# Reading the interface between a minibinder and a YjcQ family protein

A greasy leucine, presented on a helix between acidic neighbors, was the landmark of this site on a YjcQ family protein from Lysinibacillus. A 71-residue minibinder was modelled against it.

Target sequence: MVEEKLKLIYKIVNDLERGKQPTNNDYEIDQELFGEMLDIIQLEGLVHGAVVQRAGRENKVMYVQTKNAKVTIPGLNYLKENKPQD

Starting binder: SPEAESRFLRRIFRFARRAARRPDTRNDRQIIGRLESALRLLESEEEKSRRIRQTIRQIRIALRILRRRAQ

Co-folded model of the target and the binder:
Amino acid sequence: MVEEKLKLIYKIVNDLERGKQPTNNDYEIDQELFGEMLDIIQLEGLVHGAVVQRAGRENKVMYVQTKNAKVTIPGLNYLKENKPQD
Amino acid sequence: SPEAESRFLRRIFRFARRAARRPDTRNDRQIIGRLESALRLLESEEEKSRRIRQTIRQIRIALRILRRRAQ
């Protein structure tokens, strides 16, 4: 379970580092999970500048924006340390 | 890998511990949201290792402090 989420985190941070603007559909996940992943990625300090907008009584994800997201130096180190081996 | 999971949990644990100690409250709502997302992920694990349980506990402590400040 955690391992699947770690693989997803790596893919998202890697895509952002490459200058992409991913959406939840790029990973076949719903918007709520994508927002949760970005929250966690930013909590870890790997990325800053992504927007996860929540609203309503259930505090659900209304939209996600990654256009201004930047990978931090810790994020670059994360990609180096966790690069899948071939 | 067990190593990657361990580093992941350590980062979340350290963030939660530091978040509750921050004097600046301007980002408390954003920090609360991020901690809530981490909590949901960890609480969804069917079997929780000792490190997962310790991390959950630290997140809950931080959330209690931050939510009181946000009132």
């Amino acid at each position: 379970m955690v391992e699947e989420k770690l693989k997803l985190i790596y893919k998202i941070v890697n895509d952002l580092e490459r200058g992409k603007q991913p959406t939840n559909n790029d990973y076949e996940i719903d918007q709520e999970l994508f927002g949760e992943m970005l929250d966690i990625i930013q909590l870890e300090g790997l990325v800053h500048g992504a927007v996860v907008q929540r609203a309503g009584r259930e505090n659900k994800v209304m939209y996600v924006q990654t256009k201004n997201a930047k990978v931090t130096i810790p994020g670059l180190n994360y990609l180096k340390e966790n690069k899948p081996q071939d | 890998s067990p190593e990657a999971e361990s580093r992941f949990l350590r980062r979340i644990f350290r963030f939660a511990r530091r978040a509750a100690r921050r004097p600046d409250t301007r980002n408390d709502r954003q920090i609360i949201g991020r901690l809530e997302s981490a909590l949901r992920l960890l609480e969804s694990e069917e079997e929780k290792s000792r490190r997962i349980r310790q991390t959950i506990r630290q997140i809950r402590i931080a959330l209690r402090i931050l939510r009181r400040r946000a009132q």

Nothing here was measured: the complexes were predicted, and each effect on binding was computed from their interfaces.

That leucine, target Leu43, was covered by binder Ile12 and Phe15 from helix 1 and Arg34 and Leu35 from helix 2. Binder Phe8 and Leu41 lay against a hydrophobic patch around target Ile40, while binder Arg11 and Arg40 formed salt bridges nearby.

Each variant was compared with the baseline, the best design up to that point. Below, target residues are marked as such, and all others belong to the binder.

## Variant 1: Phe15→Leu and Glu45→His

This pair was predicted to destabilize the complex. In helix 1, Phe15 had rested on target Leu43, whereas the smaller leucine met target Glu44, a poorer partner for a hydrocarbon. In the loop, His45 preserved the glutamate's contacts with target Met1 and Val2, including a hydrogen bond to the Val2 backbone. Position 15 therefore seemed the likelier cause, and the baseline stood.

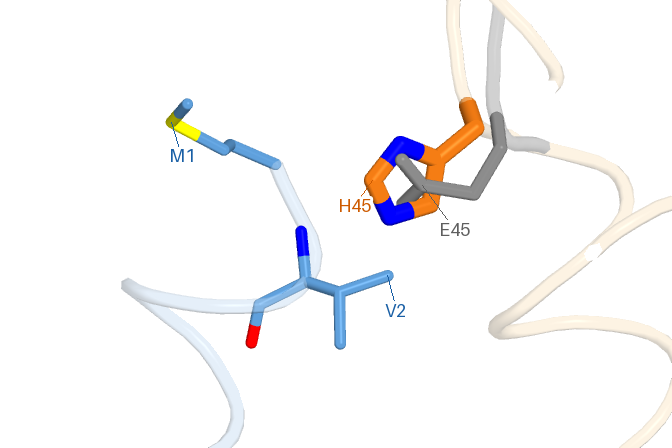
Glu45→His beside target Met1 and Val2, with the old side chain gray, the new one orange and target residues blue. The close-ups each come from a single predicted structure, whose polar contacts are dashed; the text counts only contacts that most of the models share.

## Variant 2: Phe15→Tyr and Leu35→Ile

The prediction was a less stable complex, so neither substitution was kept. Tyr15 still covered target Leu43, but Ile35 in helix 2 lost the leucine's hold on it, perhaps because its branch sat closer to the backbone. The binder also shifted, with helix 1 releasing target Val2 and Glu3 while Arg29 and Gln30 found backbone hydrogen bonds around target Arg54 to Asn59.

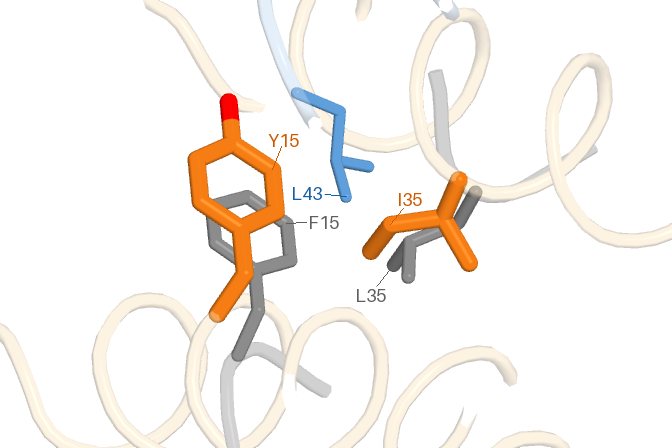
Phe15→Tyr and Leu35→Ile near target Leu43, with the old binder laid onto the new pose.

## Variant 3: Phe15→Tyr and Leu42→Tyr

Together these were predicted to stabilize the complex, and they became the baseline. Tyr15 maintained the aromatic contact with target Leu43. In helix 2, Leu42 had made no consistent contact, but the longer tyrosine reached target Val2, which Glu5 and Phe8 now released. Arg7 gained a salt bridge to target Glu81, and Arg29 engaged target Ala55 and Gly56. The new ring contact plausibly helped, although neither tyrosine was tested alone.

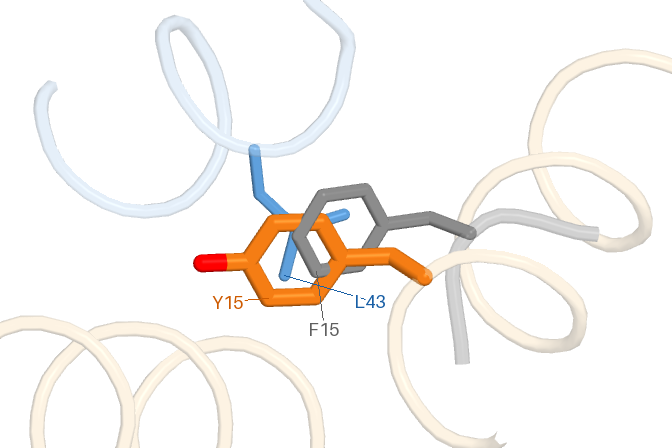
Phe15→Tyr next to target Leu43.

## Variant 4: Arg29→Phe and Ala38→His

These helix 2 substitutions were predicted to destabilize the complex severely. No reliable pose emerged, so the explanation rested on the old contacts. Arg29 had hydrogen-bonded to target Asn59 and the backbone of target Gly56, which phenylalanine could not do. Ala38 had just grazed target Ile40 and Leu43, possibly leaving too little room for a ring.

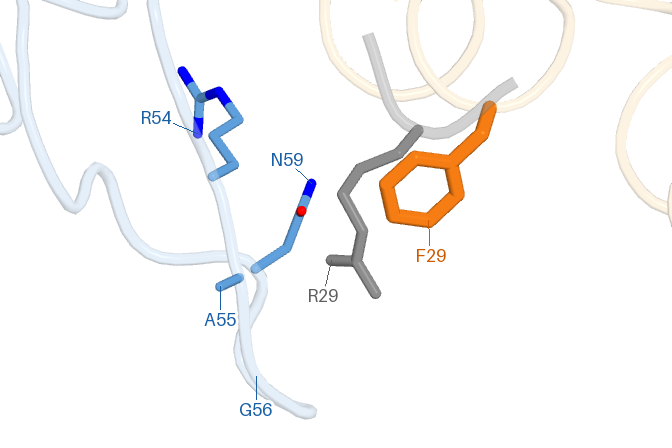
Arg29→Phe with target Arg54, Ala55, Gly56 and Asn59.

## Variant 5: Gly33→His and Ala38→Tyr

A large loss of stability was predicted, and the binder could not be placed with confidence. Gly33 in helix 2 had sat at the fringe of target Asp39, Arg54 and Asn59. Either new ring might have crowded the interface, though another setback involving position 38 suggested that its alanine occupied a tight space.

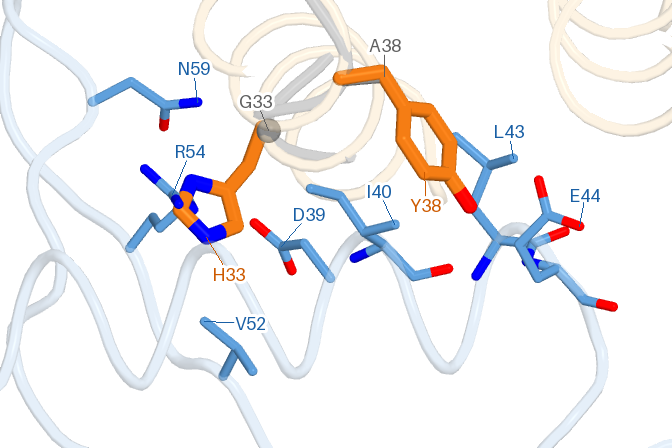
Gly33→His and Ala38→Tyr laid onto the earlier pose, among target Asp39, Ile40, Leu43, Glu44, Arg54 and Asn59.

## Variant 6: Ser37→Tyr and Leu41→Met

The models pointed to strong destabilization and gave no dependable pose. Ser37 had nestled against target Glu36, Asp39 and Ile40, hydrogen-bonding to target Asp39 and Arg54, so tyrosine was probably too large there. One helical turn along, methionine replaced a branched leucine that had fitted against target Val2, Lys5 and Ile40.

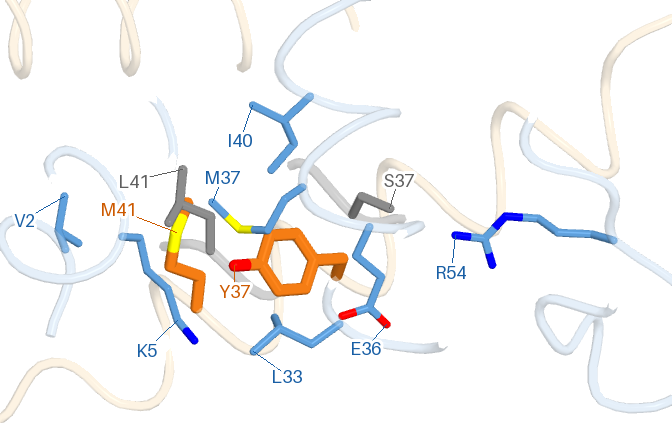
Ser37→Tyr and Leu41→Met, with target Val2, Lys5, Glu36, Ile40 and Arg54 among the residues drawn.

## Variant 7: Ala4→Phe and Ala38→Asn

This combination was predicted to destabilize the complex greatly. Ala4 in helix 1 had only brushed target Asn82, while Phe4 reached target Leu6 and Tyr78. Asn38 pressed against target Ile40 and Leu43, yet Phe8 and Ser37 both lost target Ile40. A polar amide wedged against hydrophobic residues may have displaced better contacts, although the new phenylalanine could also have contributed.

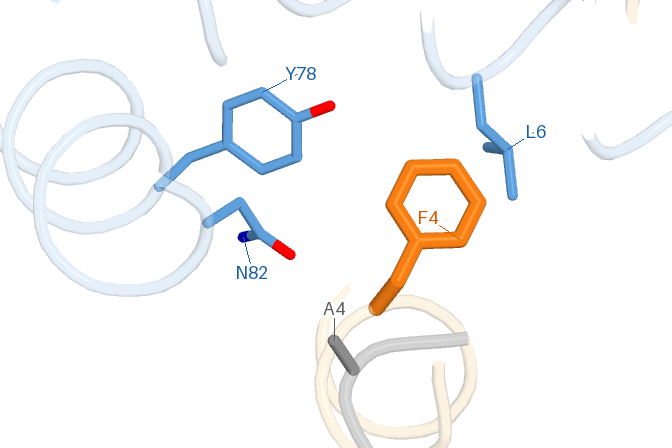
Ala4→Phe with target Leu6, Tyr78 and Asn82.

## Variant 8: Arg11→Lys and Arg34→Tyr

Predicted stability fell sharply. Lys11 stayed against target Glu44 and added a hydrogen bond to its backbone, and Tyr34 touched target Asp39 and Leu43 as the arginine had. These similar contacts explained little. Removing a positive charge beside the aspartate may have mattered, as may Arg29's loss of target Ala55, Gly56 and Asn59.

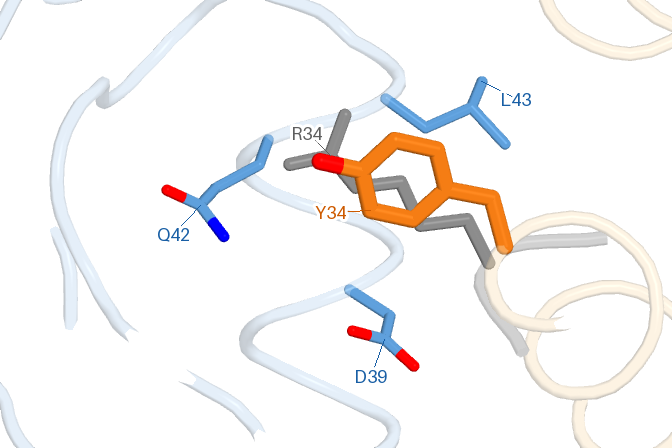
Arg34→Tyr beside target Asp39, Gln42 and Leu43.

## Variant 9: Arg34→Ala and Leu41→Met

The complex was predicted to be much less stable. Ala34 remained against target Asp39 and Leu43, and Met41 kept target Val2, Lys5 and Ile40. However, Ile12 slipped off target Leu43 and Ser37 off target Ile40. The shorter, uncharged alanine or the more flexible methionine may have loosened the surrounding fit.

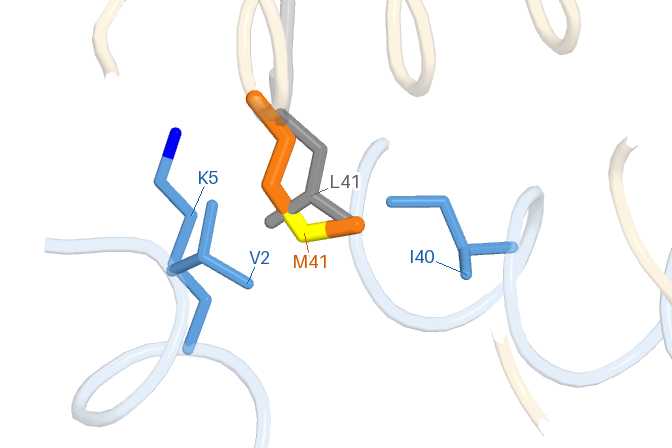
Leu41→Met against target Val2, Lys5 and Ile40.

## Variant 10: Arg7→Gly and Arg14→Asp

These helix 1 substitutions left predicted stability essentially unchanged, and the baseline was retained. Glycine gave up Arg7's salt bridge to target Glu81, while position 14 had no regular partner before or after. Arg11 formed a salt bridge to target Glu44, which may have compensated. Alternatively, the ion pair at position 7 was simply worth little.

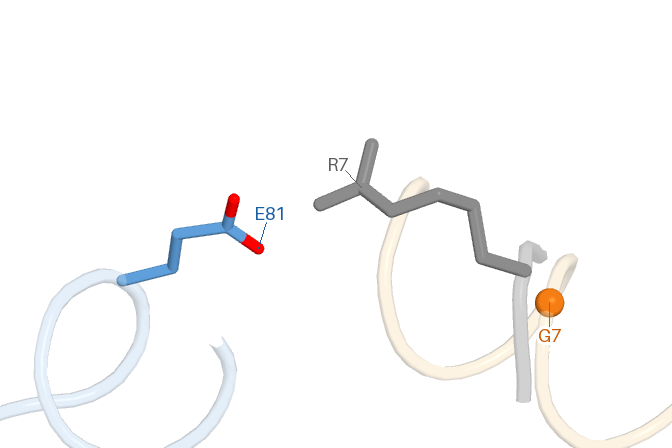
Arg7→Gly near target Glu81.

## Variant 11: Tyr15→Phe and Arg34→Gln

Destabilization was the predicted result. Phe15 covered target Leu43 just as tyrosine had, but Gln34 kept only target Asp39 and let go of target Leu43. Arginine plausibly suited this spot because its long aliphatic stem could lie on the leucine while its charge complemented the acidic surroundings. A cost from losing the tyrosine hydroxyl could not be excluded.

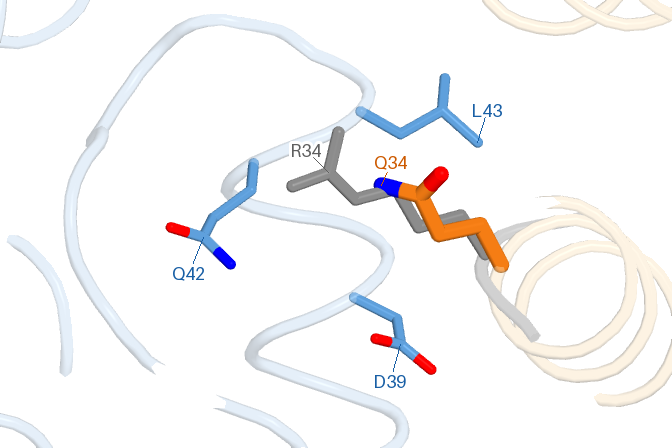
Arg34→Gln with target Asp39, Gln42 and Leu43.

## Variant 12: Glu36→Asp and Tyr42→Ile

Both substitutions fell in helix 2, and jointly they were predicted to destabilize the complex substantially. Asp36 lost the glutamate's hydrogen bond to target Asn59, and Ile42 lost the tyrosine's contact with target Val2. Glu45's hydrogen bond to that valine's backbone disappeared too. Both new side chains were apparently too short, consistent with leucine's earlier failure to reach from position 42.

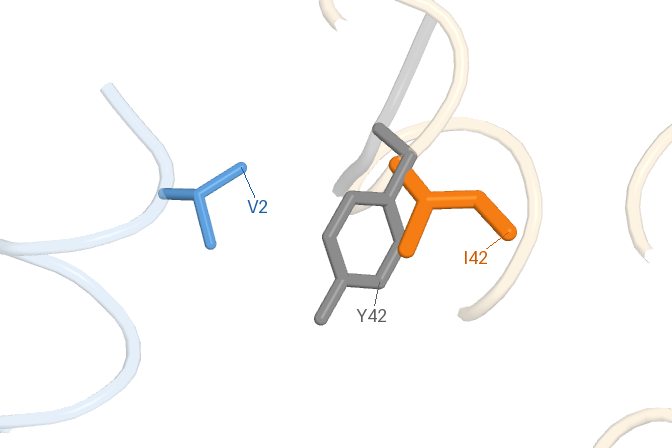
Tyr42→Ile near target Val2.

## Variant 13: Gly33→Asn and Ser37→Ala

The models indicated a more stable complex, and both substitutions were carried into the baseline. Where glycine had hardly made contact, Asn33 lay against target Arg54 and hydrogen-bonded to target Asn59, while Arg29 withdrew from that region. Ala37 surrendered the serine's hydrogen bonds but stayed against target Glu36 and Ile40. Small size thus seemed more important than a hydroxyl at position 37. The gain could have come from the new amide contacts, alanine's preference for helices, or both.

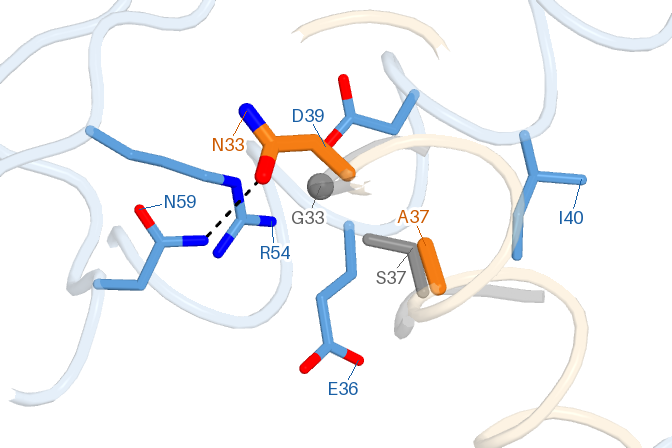
Ser37→Ala and Gly33→Asn with target Glu36, Asp39, Ile40, Arg54 and Asn59.

## Variant 14: Glu5→Ile and Glu46→Pro

A steep drop in stability was predicted. Glu5 in helix 1 had skimmed target Leu6, whereas isoleucine settled against target Val2 and Leu6. Loop position 46 stayed clear of the target, and Arg40 lost its packing against target Glu36. The contacts did not account for so large a penalty, though proline may have constrained the backbone next to Glu45.

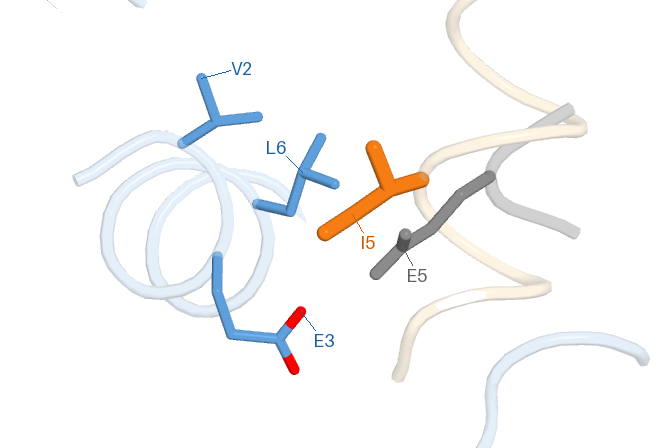
Glu5→Ile beside target Val2, Glu3 and Leu6.

## Variant 15: Ala4→Pro and Leu35→Ile

This variant was predicted to be heavily destabilized and yielded no trustworthy pose. In the baseline, Ala4 rested on target Glu81 and Leu35 lightly touched target Leu43. Proline might have distorted the start of helix 1, while β-branched isoleucine, also unhelpful in variant 2, might have disturbed helix 2.

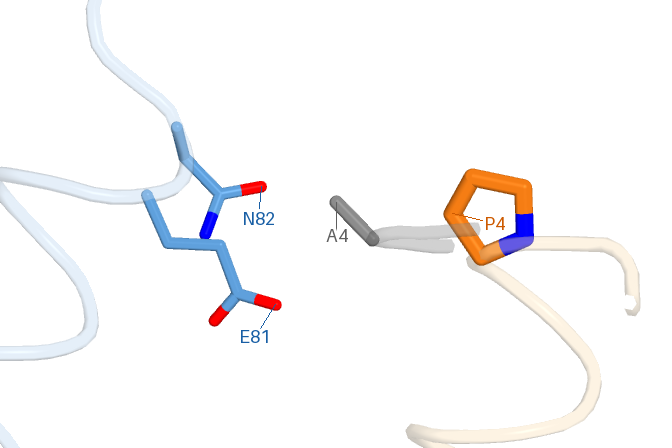
Ala4→Pro laid onto the earlier pose, near target Glu81 and Asn82.

## Variant 16: Glu5→Asp and Phe8→Gly

The pair was predicted to destabilize the complex drastically. Asp5 grazed target Leu6 much as glutamate had. Phe8, however, had spanned target Leu6, Ile40, Glu44 and Tyr78, and glycine retained only a faint contact with the glutamate. Tyr42's packing on target Val2 and Glu45's hydrogen bond to it also vanished. Emptying the aromatic anchor's site was the most likely cause.

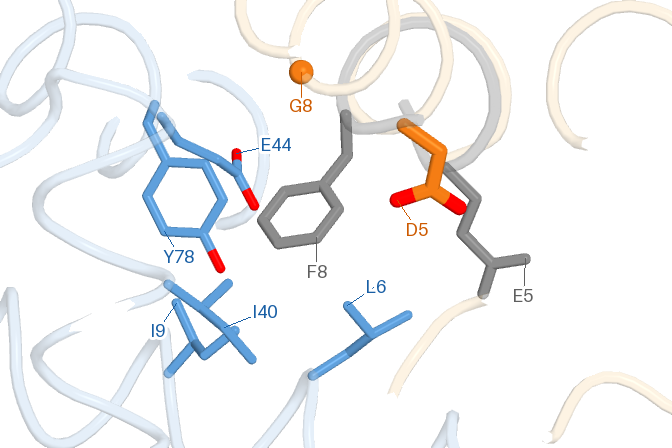
Phe8→Gly and Glu5→Asp with target Leu6, Ile9, Ile40, Glu44 and Tyr78.

## Variant 17: Leu41→Phe and Glu45→Gln

Far lower stability was predicted, with no convincing placement of the binder. Leu41 had fitted among target Val2, Lys5 and Ile40, where a rigid ring may have been the wrong shape. Glutamine could in principle have preserved Glu45's hydrogen bond to the target Val2 backbone, so suspicion fell mainly on position 41.

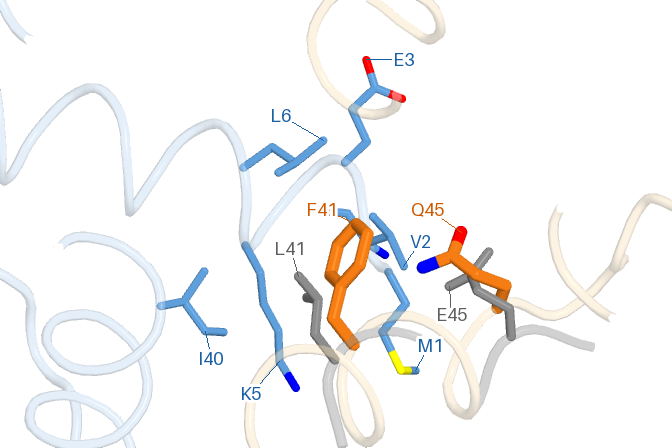
Leu41→Phe and Glu45→Gln laid onto the earlier pose, with target Met1, Val2, Glu3, Lys5, Leu6 and Ile40.

## Variant 18: Phe8→His and Arg40→Ala

These substitutions were predicted to cause major destabilization. The binder moved, and neither new residue held on to the target. The smaller, more polar histidine was presumably a poor match for target Leu6 and Ile40. Alanine removed Arg40's salt bridge to target Glu36, and any relief of repulsion from target Arg54 did not offset the losses.

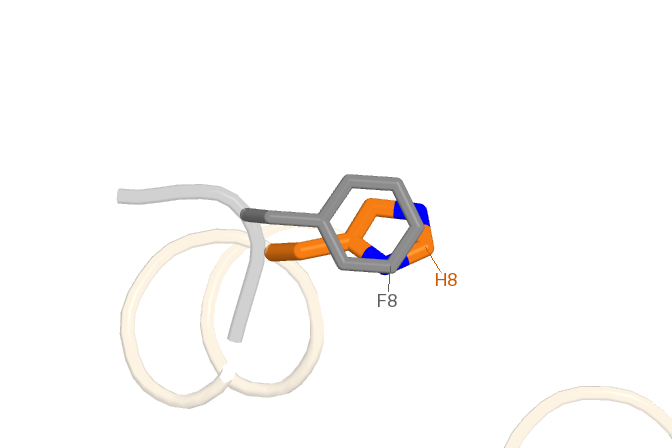
Phe8→His, with the old binder laid onto the new pose and no target residue close enough to draw.

## What the predictions favored

The best design was variant 13, which carried Phe15→Tyr, Gly33→Asn, Ser37→Ala and Leu42→Tyr. Its complex was confidently modelled and predicted to be far more stable than the starting one.

Final binder: SPEAESRFLRRIFRYARRAARRPDTRNDRQIINRLEAALRLYESEEEKSRRIRQTIRQIRIALRILRRRAQ

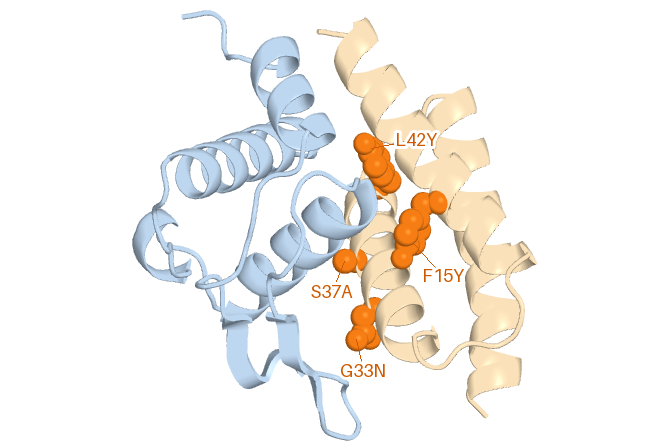
The whole final complex, with the target pale blue, the binder pale orange and side chains that differ from the start as orange spheres.

Because substitutions came in pairs, the preferences at single positions remained inferences. The predictions favored a hydrophobic center, with Phe8 against target Leu6, Ile40 and Tyr78, Leu41 against target Val2 and Ile40, and Ile12 and an aromatic residue 15 over target Leu43. Tyr42 and Glu45 secured target Val2.

Around that center, they favored Arg34 across target Asp39 and Leu43, Arg11 and Arg40 paired with target Glu44 and Glu36, and Asn33 beside target Arg54 and Asn59. Arg7's salt bridge appeared dispensable, and positions 37 and 38 did best as alanine.

The changes to avoid, according to these models, were bulk at 37 or 38, a smaller or polar residue at 8, replacement of Arg34 or Leu41, isoleucine at 35, and a side chain at 42 too short to reach the target.